The target is a response regulator from Shinella: MRKVLVVEDEVLIRLTLVDALHEAGFDVLDTGSAEHAIEIINAQTIHLLFTDIQLPGKLTGLDLAHRVFERFPDAGIIVASGRIQPMSTDLPPAAKFFSKPFGFDEIIACFKGMNRP

The starting nanobody, numbered sequentially along its chain: QVQLQESGGGLVQAGGSLRLSCAASGTTVSDVTMGWYRQAPGKEREFVATIRILGFTKYADSVKGRFTISRDNAKNTVYLQMNSLKPEDTAVYYCAVSEKGGGISGGEYDYWGQGTQVTVSS

Here is the predicted structure of the unmutated complex.
Amino acid sequence: MRKVLVVEDEVLIRLTLVDALHEAGFDVLDTGSAEHAIEIINAQTIHLLFTDIQLPGKLTGLDLAHRVFERFPDAGIIVASGRIQPMSTDLPPAAKFFSKPFGFDEIIACFKGMNRP
Amino acid sequence: QVQLQESGGGLVQAGGSLRLSCAASGTTVSDVTMGWYRQAPGKEREFVATIRILGFTKYADSVKGRFTISRDNAKNTVYLQMNSLKPEDTAVYYCAVSEKGGGISGGEYDYWGQGTQVTVSS
Repeated sequence: MRKVLVVEDEVLIRLTLVDALHEAGFDVLDTGSAEHAIEIINAQTIHLLFTDIQLPGKLTGLDLAHRVFERFPDAGIIVASGRIQPMSTDLPPAAKFFSKPFGFDEIIACFKGMNRP
Repeated sequence: QVQLQESGGGLVQAGGSLRLSCAASGTTVSDVTMGWYRQAPGKEREFVATIRILGFTKYADSVKGRFTISRDNAKNTVYLQMNSLKPEDTAVYYCAVSEKGGGISGGEYDYWGQGTQVTVSS
């Protein structure tokens, strides 16, 4: 069972996505900040990351995405934003970008296509 | 308030090296995204390099392998080491800061320095 870290400061979006990913068969961890997310990845392995770019604190979801890629090069990464539109070269290799609003089914389908043997 | 002062520019022959410095005040360089941009006469300002809070660096394709961005937290300074310089590198080089959410090609930088001239003779 692949472990997904969901990083999103909007509680309704975060909890709804967590529930959808649980239903899809993922093991899910969640938090509202990049700083807490870094504590989580220092303590355990994750296989997939979903992160919003704009998060509370000093770090953004882009900073988090690059740290996850550095620590877990095979991890699948989705970056989402409603305000900031990164170029593909601003993201870790093979990371995917979704503009808000997005469908949770799209996120799930994207994750199912990542890390395939 | 954030202030950025570039230095280290000058005239150099093709193939030479320069190190640009960007001294920051009003912010801590390890707490922000820092970047270098350049503007040649008659051209738009273009991205050169960035270093993010956690140390991730990105370079324009035209400078990869020749330029290195780094920072010295004790001196609150960001550097651009420029090696194997070409006449095409001639430009005014600007240091920039993004405090949150920016510092990417599609994002915005909050503060800019005054610029330092680099001239590479053939």

Every structure and outcome here is a computer prediction, with nothing measured in a lab.

Q: Does R52->N in the binder make the predicted association less stable?

A: Yes, the modelled association becomes less stable. In CDR2, R52 forms a salt bridge with target D63, hydrogen-bonds to target T60 and rests against target L62. Asparagine is neutral and probably too short to do those jobs, though the variant has no reliable pose to inspect. The starting design remains the current lead.

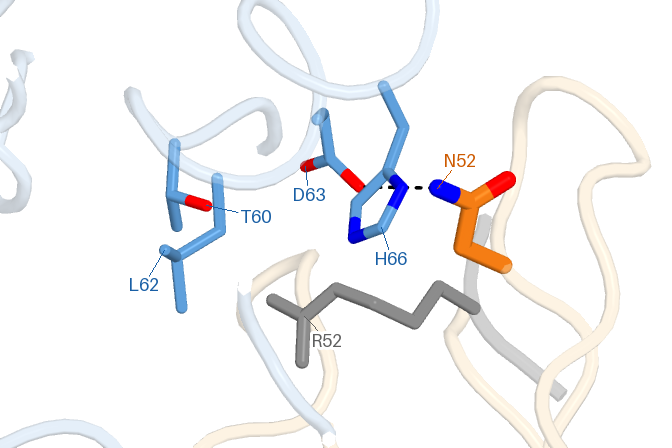
R52->N beside target T60, L62, D63 and H66, with the old side chain gray, the new one orange and target residues blue. Here and below, any dashes link polar atoms that lie close in one sampled model; only those that persist from model to model count as bonds in the text.

Q: Do L54->V, S105->G and G106->I make a weaker predicted binder?

A: Yes, it is predicted to be weaker. Binder L54 packs against target L59, D63 and R67, while S105 touches target M87 and hydrogen-bonds through its backbone to target D90. Binder G106 has no steady partner. Shortening the first two may cost packing, but the new pose is uncertain and no edit can be singled out.

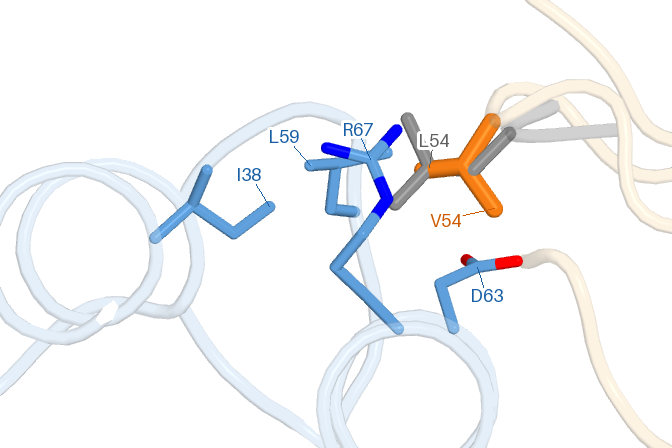
L54->V with target I38, L59, D63 and R67.

Q: Suppose K100->R were introduced. What would happen to predicted binding?

A: It would probably weaken. In CDR3, K100 hydrogen-bonds to the backbone of target L55 and G57. Arginine keeps the charge, so its broader tip may be the problem, but there is no trustworthy pose to confirm that.

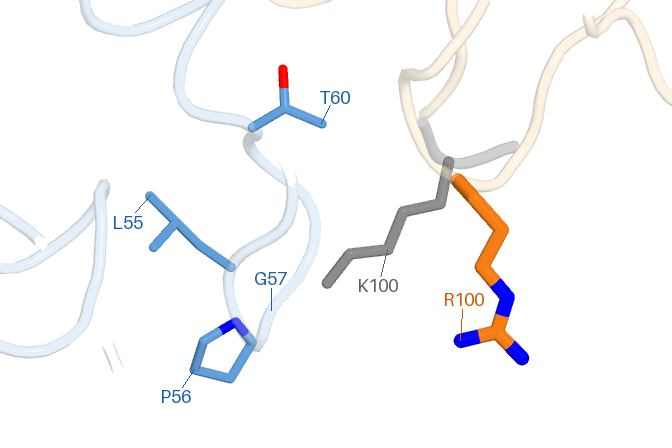
K100->R with target L55, P56, G57 and T60.

Q: After G106->E, is the binder expected to attach better?

A: No, it is expected to attach less well. Binder G106 makes no consistent target contact and the variant cannot be placed reliably, so contacts don't explain this result.

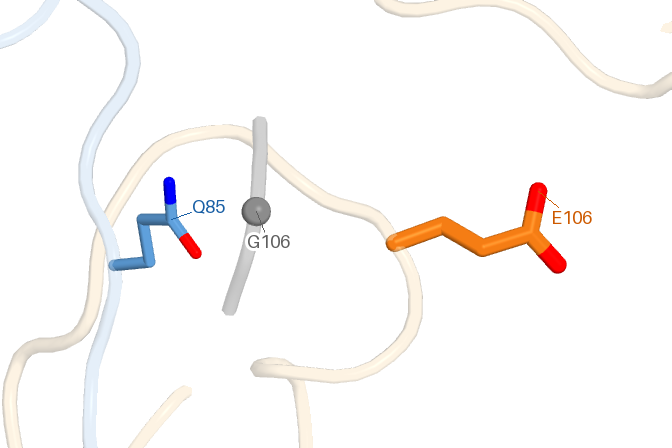
G106->E near target Q85, with the variant laid onto the earlier design's pose.

Q: Does the binder edit K58->N help or hurt?

A: It helps predicted binding, and this variant becomes the current lead. The CDR2 lysine has a salt bridge with target D90, plus packing and a hydrogen bond with target T89. Asparagine keeps both kinds of T89 contact and trades the salt bridge for a hydrogen bond. A compact amide seems to suit this polar pair better than a long, flexible cation.

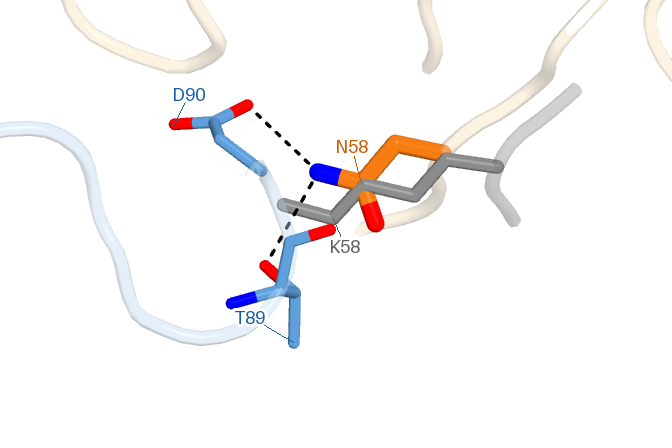
K58->N with target T89 and D90.

Q: What happens to binding in the variant with F56->Y, K100->F and I104->A?

A: It is predicted to fall sharply. In the current lead, F56 lies against target H66, R67 and E70, K100 now only grazes target T60, and I104 packs against target I84, P86 and D90. Alanine would plausibly leave a gap there, but without a dependable pose any of the edits could be responsible.

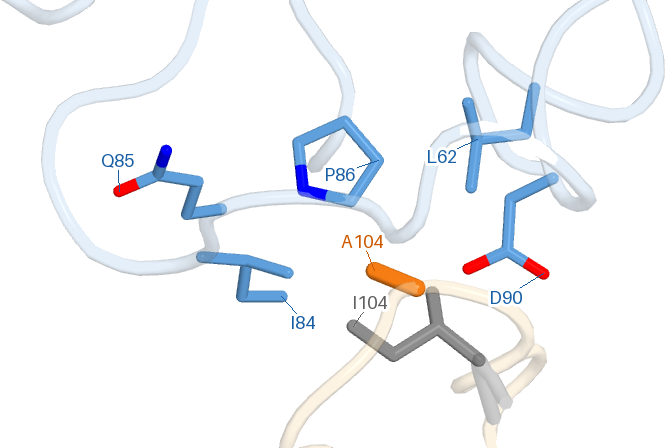
I104->A with target L62, I84, Q85, P86 and D90.

Q: Do F56->I, G101->N and G102->N destabilize the modelled complex?

A: Yes, its predicted stability drops. The edits remove the binder's ring beside target H66 and enlarge two CDR3 glycines that brush target T60. Lost aromatic packing or a less pliable loop could matter, though the new arrangement is unresolved.

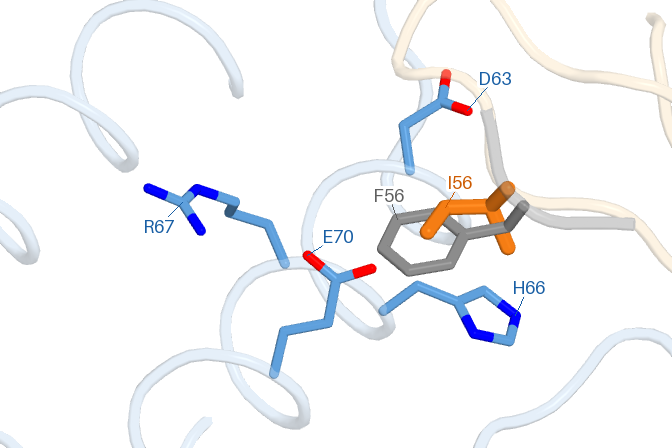
F56->I with target D63, H66, R67 and E70.

Q: Is the binder predicted to be weaker with F56->W, S98->A and E108->D?

A: It is predicted to be stronger, in fact, and all three edits enter the current lead. Tryptophan's ring carries a hydrogen-bond donor that phenylalanine lacks: W56 bonds to target H66 and packs against H66 and D90, leaving R67 and E70. Binder D108 gains a salt bridge with target R83, where E108 had no steady partner.

Binder position 98 has no regular contact either way, and N58 gives up packing and a hydrogen bond with target T89. The new polar contacts may explain the gain, but their contributions can't be separated.

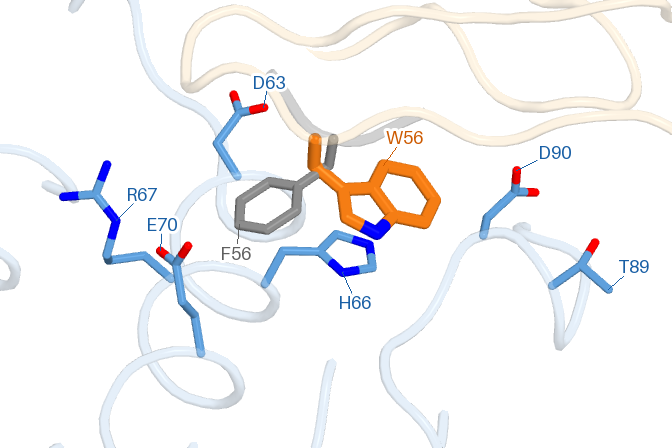
F56->W with target D63, H66, R67, E70, T89 and D90.

Q: Suppose the binder carried I104->Y. How would binding respond?

A: It would be expected to weaken. Tyrosine still meets target I84 and D90 but loses isoleucine's contact with target P86, and binder D108 loses its salt bridge to target R83. The larger ring may shift CDR3.

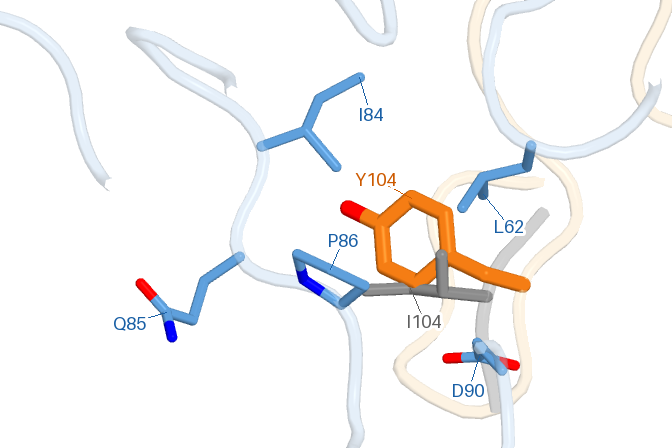
I104->Y with target L62, I84, Q85, P86 and D90.

Q: Does the modelled binder attach better after G101->R?

A: No, predicted attachment is poorer. Glycine lightly touches target Q54, T60, R83 and I84, whereas arginine only skims I84. Binder N58 regains packing with target T89, but the bridge from D108 to target R83 disappears. An added positive charge near R83 may disturb that pairing.

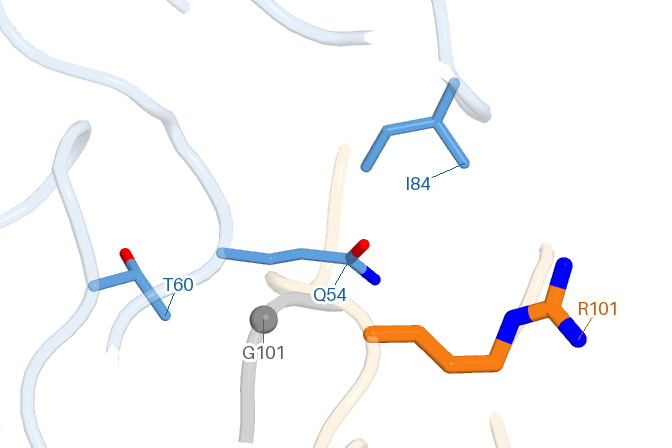
G101->R with target Q54, T60 and I84.

Q: Do the binder edits R52->K, I53->V and G102->K help or hurt?

A: They hurt predicted binding badly, and no convincing pose emerges. Lysine may not reproduce R52's bonds to target T60 and D63, and valine offers less surface than binder I53 for packing against target K58 and L59. Binder G102, which grazes target I84, gains a charge near a hydrophobic side chain. Any of these could contribute.

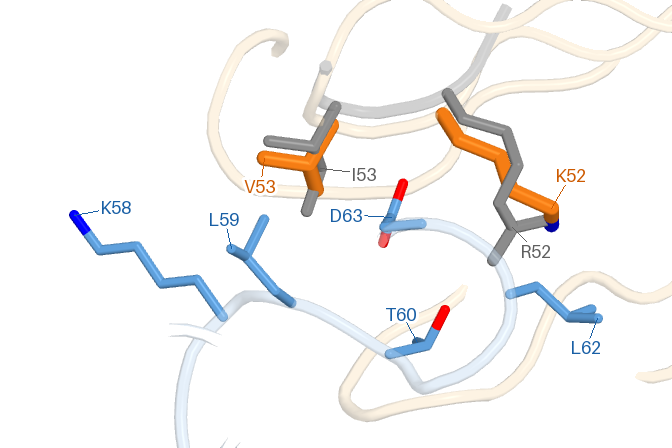
R52->K and I53->V with target K58, L59, T60, L62 and D63.

Q: What happens to binding in the N58->E variant?

A: Predicted binding goes down steeply. Binder N58 hydrogen-bonds to the backbone of target T89. Glutamate's side chain cannot donate such a bond and may be repelled by target D90. The pose is uncertain, but repulsion would fit both lysine and asparagine faring better here.

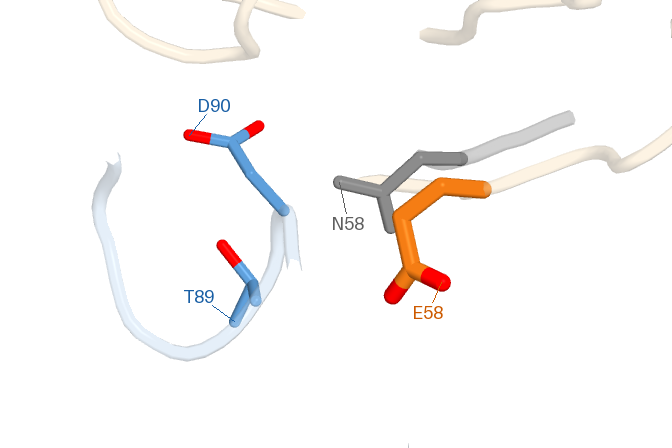
N58->E with target T89 and D90.

Q: Do W56->T, I104->F and D108->M make the computed association less stable?

A: Yes, it is computed to be far less stable. The edits remove the ring that bonds to target H66, reshape the side chain against target I84 and P86, and erase the charge paired with target R83. With no reliable pose, the cost of each is unknown.

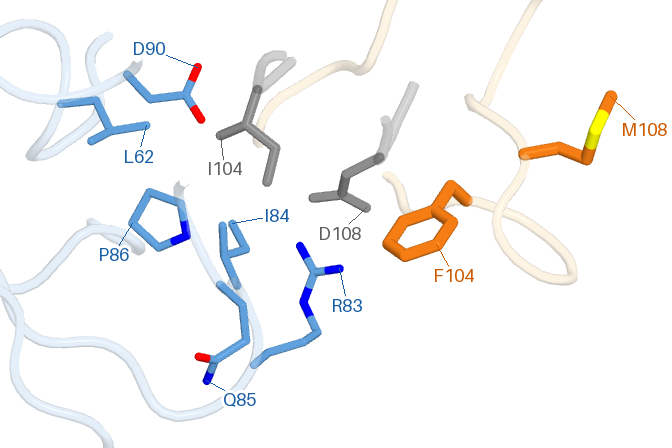
I104->F and D108->M, laid onto the earlier design's pose, with target L62, R83, I84, Q85, P86 and D90.

Q: Would L54->W, G101->M and I104->Q give a weaker predicted binder?

A: Yes, much weaker by prediction. Tryptophan may crowd L54's spot against target L59, D63 and R67, methionine adds bulk to the loop, and glutamine brings a polar group toward target I84 and P86. These remain guesses, since the variant's placement is unclear.

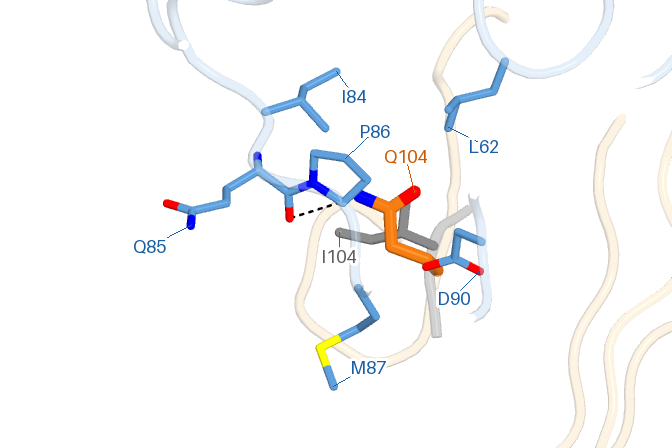
I104->Q with target L62, I84, Q85, P86, M87 and D90.

Q: Suppose G102->I were introduced. What would binding do?

A: It is predicted to improve greatly, making this the current lead. Where glycine only brushes target I84, isoleucine packs against target I53, Q54, L62 and I84. Its branched hydrocarbon side chain appears to fill a largely hydrophobic hollow that glycine leaves empty.

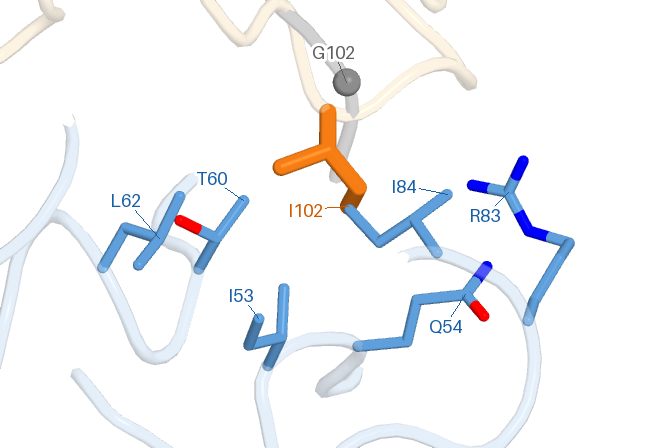
G102->I with target I53, Q54, T60, L62, R83 and I84.

Q: After G101->R, I102->W and I104->V, is predicted attachment any better?

A: No, the binder is predicted to attach far less well. Binder R101 sits close to the like charge of target R83. W102 reaches target S81 and R83 but loses L62, while V104 keeps only target P86. Binder D108 gains packing with target I84, yet repulsion and poorer hydrophobic fit plausibly outweigh the additions.

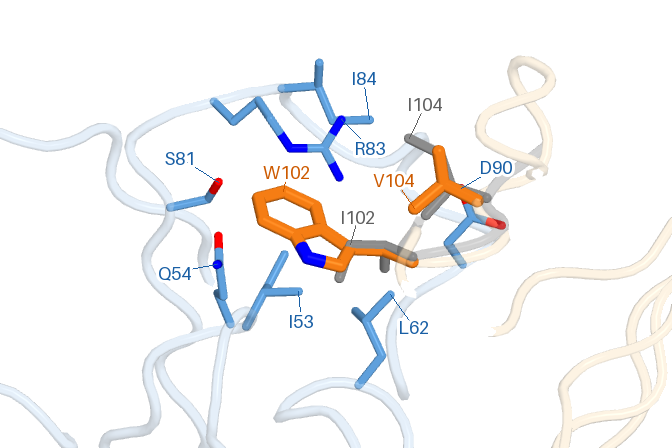
I102->W and I104->V with target I53, Q54, L62, S81, R83, I84 and D90.

Q: Do W56->A, I102->V and S105->N help or hurt?

A: They hurt predicted binding. Binder A56 still touches target H66 but loses the hydrogen bond to it and the packing with target D90. V102 keeps isoleucine's partners with less bulk. N105 keeps its backbone bond to target D90, swaps serine's other D90 bond for one to target T89, and packs against target M87 and D90. D108 also picks up target I84. Losing the tryptophan is a plausible cause, though it isn't isolated.

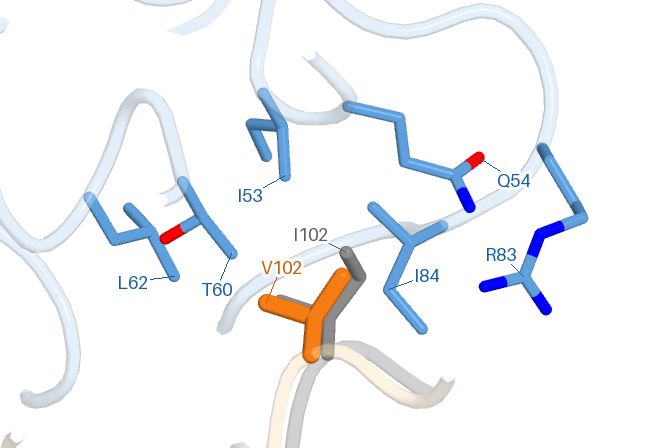
I102->V with target I53, Q54, T60, L62, R83 and I84.

The best design overall carries F56->W, K58->N, S98->A, G102->I and E108->D, and is predicted to bind far better than the start, with a confidently modelled interface: QVQLQESGGGLVQAGGSLRLSCAASGTTVSDVTMGWYRQAPGKEREFVATIRILGWTNYADSVKGRFTISRDNAKNTVYLQMNSLKPEDTAVYYCAVAEKGIGISGGDYDYWGQGTQVTVSS

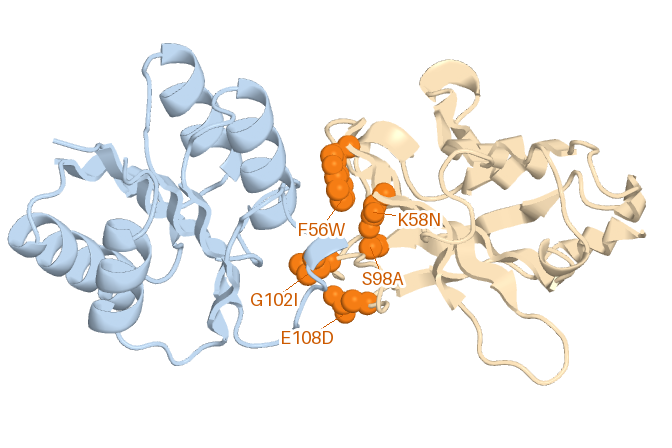
The whole final complex, with the target pale blue, the binder pale orange and side chains that differ from the start as orange spheres.

For this target, the predictions favor medium-sized, branched hydrophobic side chains in CDR3: I102 against target I53, Q54, L62 and I84, and I104 against target I84 and P86. Nearby, binder D108 supplies a negative charge for target R83, and the small, polar S105 bonds to target D90.

In CDR2, they favor arginine at 52 for target T60 and D63, aliphatic residues at 53 and 54 around target L59, and a neutral amide at 58 beside target T89. Tryptophan at 56 appears to suit target H66, though the evidence for binder positions 53, 54, 56, 105 and 108 comes only from combined edits. In CDR1, the unedited D31 pairs with target K58.

The predictions argue against glutamate at binder position 58 or 106, arginine at 100 or 101, asparagine at 52, and a bulky tyrosine at 104.